A nanobody against a polymer-forming cytoskeletal protein from Spirochaetota

This site posed the problem of covering greasy side chains on a group of β-strands while satisfying the backbone amides, carbonyls and charged residues beside them. The target was a polymer-forming cytoskeletal protein from Spirochaetota, possibly a single domain of it. All structures and binding outcomes described here were computed, and none was checked by experiment.

Target sequence: MSKTTITEIIESEIDTVLAEDIDFTGELKFSKSLMIKGKFDGKINADGHLFIGPNAHVKAEIKTGKLTCYGKIDGPVFAKERVELSKEAILNGDVTTPDIIIESGCKFNGRCIMDEKQQHTATSTQQQPNASQSSSTSKK

Starting nanobody: QVQLVESGGGLVQPRGSLRLSCAASGFTLDGYLVSWYRQAPGKEREMVSTILNDVIIYNYSDSVKGRFTISRDNAKNTVYLHMNSLKPEDTAVYYCNAKKGSDNPWGQGTQVTVSS

Numbering runs sequentially along each chain rather than by an antibody scheme. In the starting model, the nanobody's CDR2 lay along target Glu27 to Lys29 and reached the hydrophobic target residues Phe24, Leu28, Phe30 and Leu34. The binder's Leu33, Met47 and Thr50 also rested on target Phe24, and its Lys99, in CDR3, formed a salt bridge with target Asp21. Every swap was made in the nanobody, and each mutant was compared with its parent, the best design up to that point.

The first mutant was Leu52Pro/Ile56Val/Tyr58Gln, all in CDR2. Leu52 had leaned on target Thr16, Ile56 had a main-chain hydrogen bond with target Lys29, and Tyr58 had one with target Glu27 while its ring lay against Lys29. The mutant scored below the parent, and the model could not place it reliably. Proline may have distorted the start of the loop, but the effects of the swaps could not be separated.

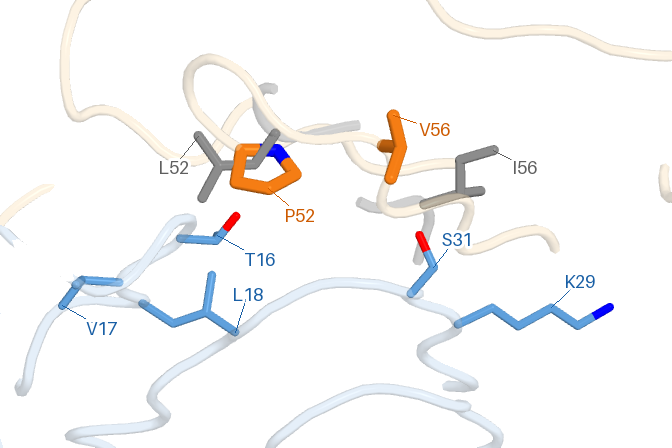
Leu52Pro and Ile56Val near target Thr16, Val17, Leu18 and Lys29, with old side chains in gray, new ones in orange and target residues in blue. These views use one predicted model apiece and draw its polar contacts as dashes; the description keeps to bonds found in a majority of the models.

Val55Ser changed a CDR2 residue nestled among target Thr16, Leu28, Phe30 and Leu34. Predicted affinity decreased, and no dependable pose emerged. Serine is smaller and polar, so it probably left this largely hydrophobic pocket underfilled.

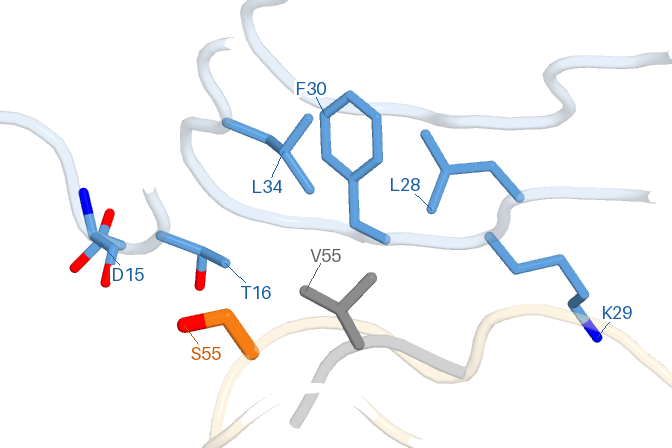
Val55Ser laid onto the parent's pose, with target Thr16, Leu28, Phe30 and Leu34.

Leu33Met/Leu52Asp/Ile56Leu altered CDR1 and CDR2 together. Leu33 had touched target Ile22 and Phe24, Leu52 had touched target Thr16, and Ile56 had paired its backbone with target Lys29. The combination was predicted to be harmful, and its placement was uncertain. A carboxylate at position 52 might have been unwelcome on this acidic stretch of the target, though no swap was tested alone.

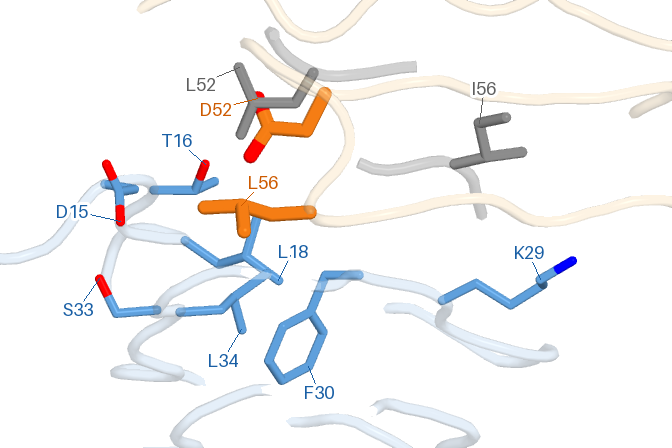
Ile56Leu and Leu52Asp laid onto the parent's pose, near target Asp15, Thr16, Leu18 and Lys29.

Ile56Glu/Ile57Val/Tyr58Arg rewrote a continuous stretch of CDR2. Ile56 and Tyr58 had supplied backbone bonds to target Lys29 and Glu27, while Ile57 had pressed against target Phe24 and Leu28. This mutant was predicted to bind worse and yielded no trustworthy complex. Valine could have shortened the hydrophobic reach, or arginine could have been repelled by target Lys29.

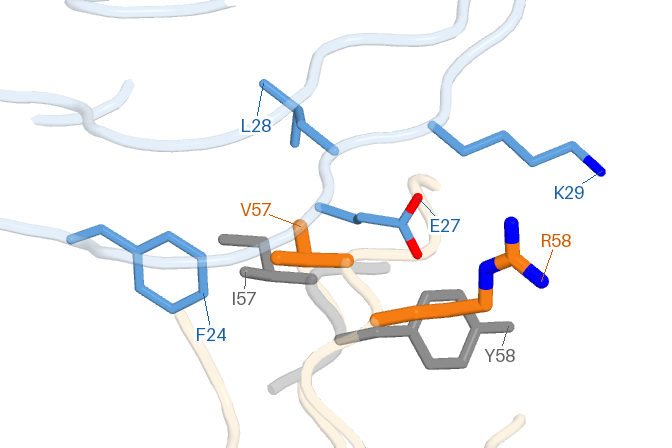
Ile57Val and Tyr58Arg with target Phe24, Glu27, Leu28 and Lys29.

Tyr58Gly removed the ring that lay on target Lys29, at the position whose backbone bonded to target Glu27. It scored below the parent, with its position on the target unresolved. Glycine can make the same backbone bond, but its flexibility may have loosened the strand pairing.

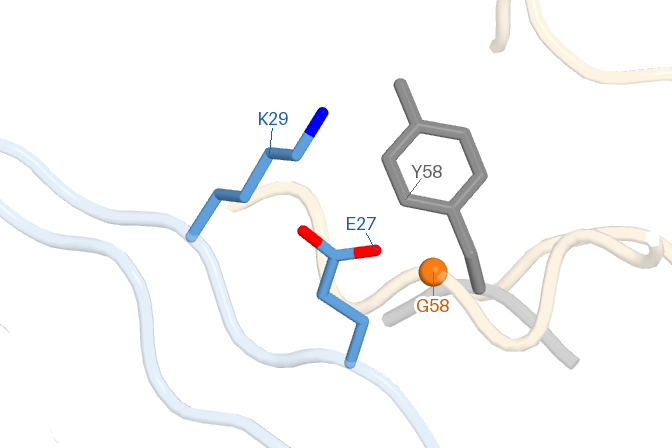
Tyr58Gly beside target Glu27 and Lys29.

Ile57Phe/Tyr58Asp/Gly101Ser combined swaps in CDR2 and CDR3. Ile57 had contacted target Phe24 and Leu28, Tyr58 had contacted target Glu27 and Lys29, and Gly101 had no lasting partner. Predicted affinity increased greatly, and this mutant became the parent. Phe57 kept the old contacts and also reached target Leu18 and Phe40. Asp58 kept the backbone bond and formed a salt bridge with target Lys29, while Ser101 made no consistent contact.

Elsewhere, the binder's Asn53 gained a hydrogen bond to target Thr16, and its Asp54 bonded to the backbone of target Ser31 and Lys32. Binder Met47 and Thr50 left target Phe24, and the bridge from binder Lys99 to target Asp21 disappeared. This suggested that the loop had settled differently, without showing which swap was responsible.

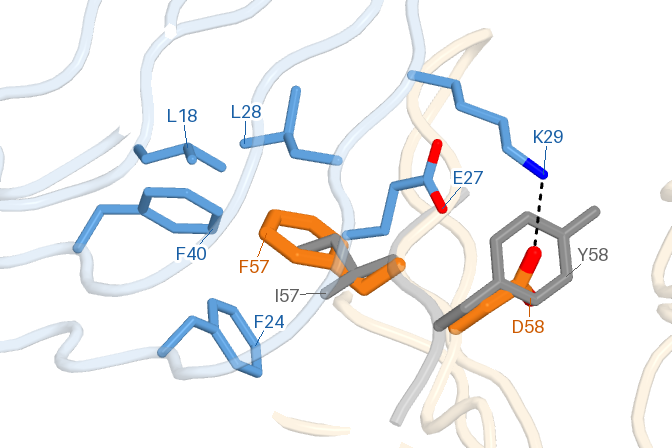
Ile57Phe and Tyr58Asp with target Leu18, Phe24, Glu27, Leu28, Lys29 and Phe40.

Val55Ile added a methylene group to the valine enclosed by target Thr16, Leu28, Phe30 and Leu34. The mutant was predicted to bind much worse and could not be docked with confidence. Isoleucine shares valine's β-branching and hydrophobicity, so the extra bulk was the likely problem.

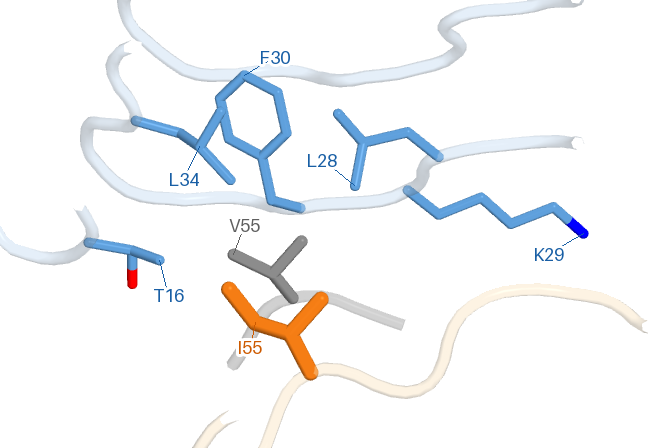
Val55Ile among target Thr16, Leu28, Phe30 and Leu34.

Val55Leu offered the same pocket a side chain that branches farther from the backbone. It scored far below the parent, again without a credible pose. Together with the serine and isoleucine results, this suggested a cavity closely matched to valine in size and polarity.

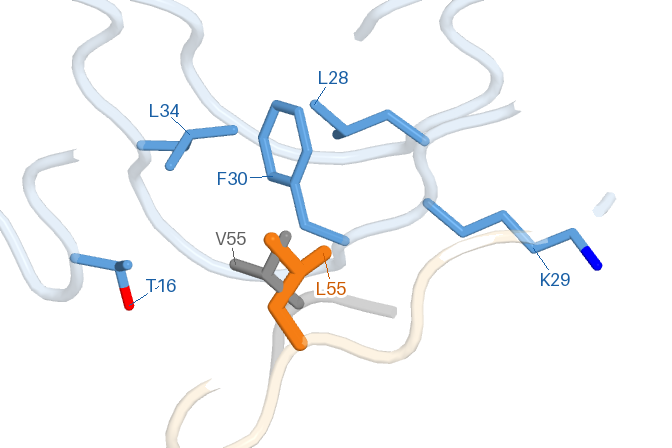
Val55Leu laid onto the parent's pose, with target Thr16, Leu28, Phe30 and Leu34.

Leu52Lys put a long, positively charged side chain where leucine had rested on target Thr16. The swap was predicted to be helpful and was carried forward. Lys52 kept the Thr16 contact and added a hydrogen bond to the backbone of target Val17, and the salt bridge between binder Lys99 and target Asp21 returned. Lysine's carbon chain probably stood in for leucine while its amine reached a free carbonyl, something the proline and aspartate tried earlier could not offer.

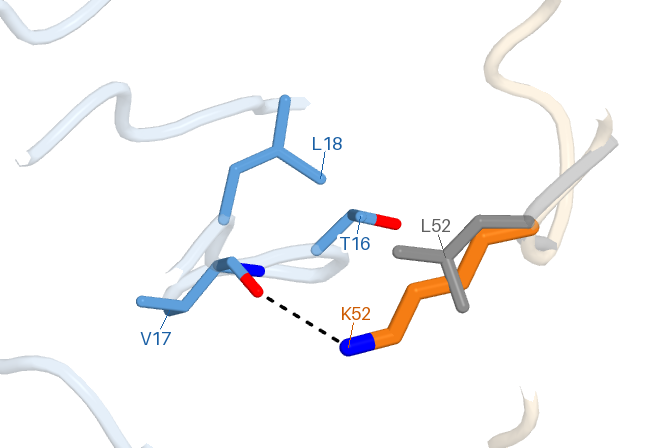
Leu52Lys with target Thr16, Val17 and Leu18.

Phe57Pro replaced the aromatic ring that now lay against target Phe24, Leu28 and Phe40. Predicted affinity fell sharply, and no convincing binding mode was found. Proline has little reach and no amide hydrogen, so it likely both gave up the hydrophobic contacts and bent the strand between the backbone bonds at positions 56 and 58.

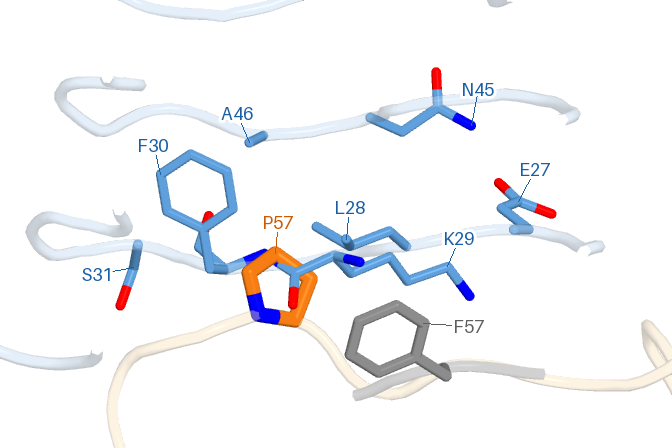
Phe57Pro laid onto the parent's pose, near target Glu27, Leu28, Lys29 and Phe30.

Asp58Thr removed a negative charge from a residue whose only steady contact in this parent was its backbone bond to target Glu27. The swap was predicted to be harmless but gave no gain, so Asp58 stayed. Thr58 made the same bond. The charge therefore seemed dispensable here, although the earlier glycine mutant suggested that the choice of residue still mattered.

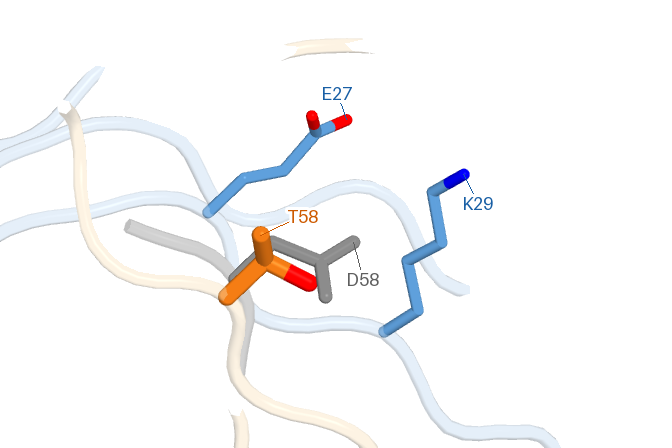
Asp58Thr beside target Glu27 and Lys29.

Val55Ile was then tried in the parent carrying Lys52, where valine still sat among target Thr16, Leu28, Phe30 and Leu34. It scored far below that parent, and its pose was unreliable. The nearby lysine had apparently made no extra room in the pocket.

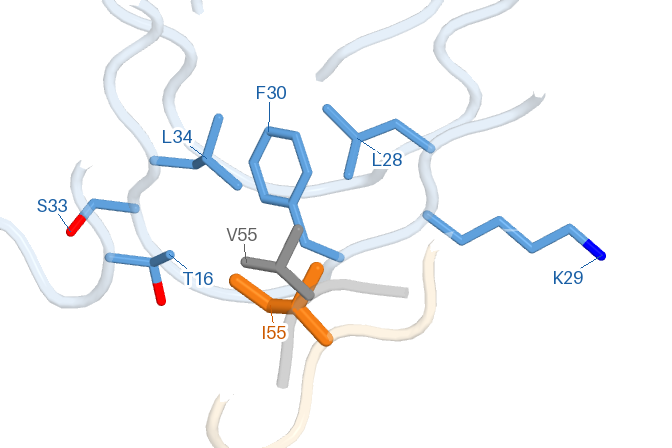
Val55Ile in the Lys52 background, with target Thr16, Leu28, Phe30 and Leu34.

Phe57Ile restored the starting residue in place of the ring that touched target Phe24, Leu28 and Phe40. This mutant was predicted to bind much better and took over as the parent. Ile57 contacted only Phe24 and Leu28, so the contacts alone did not explain the gain. A β-branched residue may have suited the strand better, or let it sit closer to the target. The result also suggested that the earlier triple mutant had owed its advance to Tyr58Asp, Gly101Ser or both, rather than to phenylalanine.

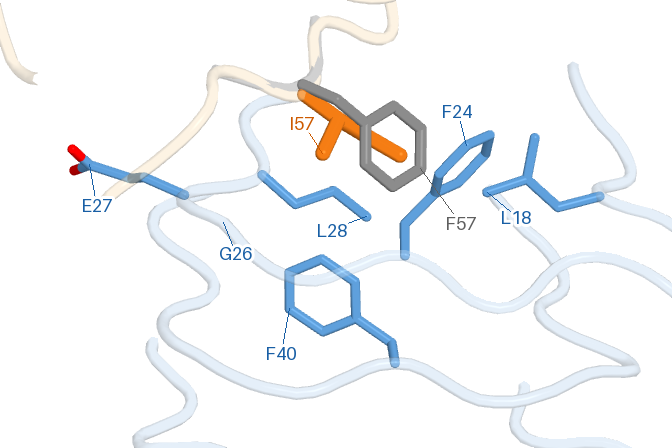
Phe57Ile with target Leu18, Phe24, Leu28 and Phe40.

Ser35Asp changed a CDR1 residue that only grazed target Phe24. It was predicted to be very harmful, and the model settled on no clear complex. A carboxylate next to that aromatic ring would probably have lost its water without finding a compensating partner.

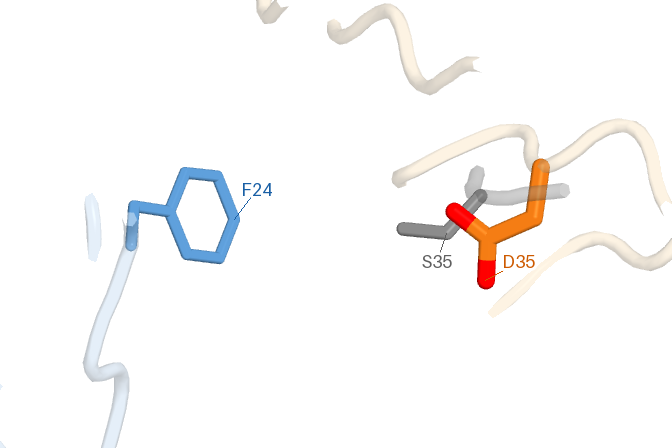
Ser35Asp next to target Phe24.

Ile56Arg introduced a positive charge at a position that held target Lys29 through the main chain. The mutant scored about level with the parent, and Ile56 was retained. Arg56 preserved the backbone bond and added no contact, which suggested that this side chain pointed away from the closely fitted surface.

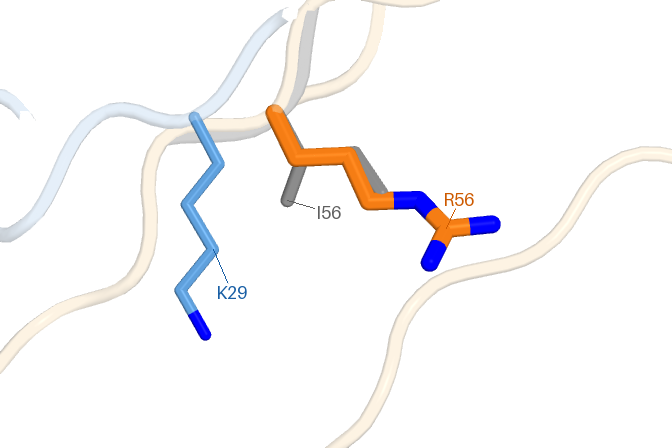
Ile56Arg beside target Lys29.

Leu33Phe enlarged a CDR1 side chain that rested on target Phe24. Predicted affinity decreased, so the parent stood. Phe33 spread across target Thr16, Leu18, Ile22 and Phe24, but binder Met47 lost its contact with Phe24 and binder Lys52 lost its bond to target Val17. The ring seemed to have won its extra contacts by crowding out those of its neighbors.

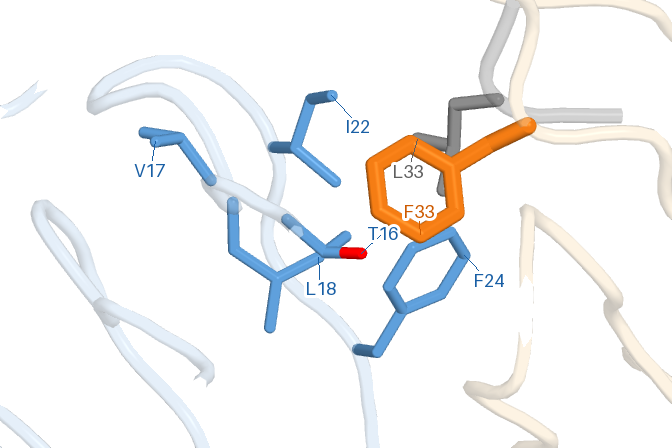
Leu33Phe with target Thr16, Val17, Leu18, Ile22 and Phe24.

The best design overall was the parent produced by Phe57Ile, which differed from the start by Leu52Lys/Tyr58Asp/Gly101Ser. It was predicted to bind far better than the starting nanobody, and its interface was modelled with confidence.

Final nanobody: QVQLVESGGGLVQPRGSLRLSCAASGFTLDGYLVSWYRQAPGKEREMVSTIKNDVIIDNYSDSVKGRFTISRDNAKNTVYLHMNSLKPEDTAVYYCNAKKSSDNPWGQGTQVTVSS

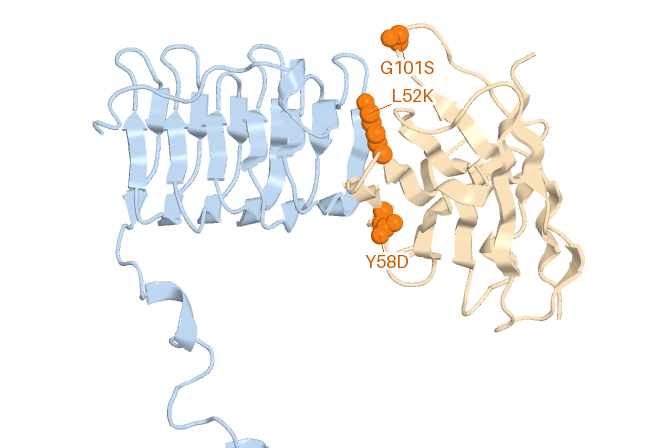
The final complex, with the target in pale blue, the nanobody in pale orange and the side chains that differ from the start as orange spheres.

For this target, the predictions favored a CDR2 that paired its backbone with target Glu27 and Lys29 and supplied closely fitted hydrophobic side chains. Valine was preferred at binder position 55, in the pocket of target Thr16, Leu28, Phe30 and Leu34, and isoleucine at 57, against target Phe24 and Leu28. Positions 56 and 58 worked mainly through the backbone, accepting isoleucine or arginine and aspartate or threonine, respectively. Lysine was favored at 52, where it could both lie on target Thr16 and bond to target Val17.

Around that core, binder Asn53 hydrogen-bonded to target Asp15 and Thr16, binder Asp54 to target Ser31 and Lys32, and binder Lys99 bridged to target Asp21, though none of these binder residues was varied. Target Phe24 was covered by the binder's Leu33, Met47 and Thr50, with the small, neutral Ser35 at its edge. The predictions argued against a larger or polar residue at 55, proline at 57, glycine at 58 and a negative charge at 35. They also disfavored phenylalanine at 33 and 57, where touching more of the target did not give better predicted binding.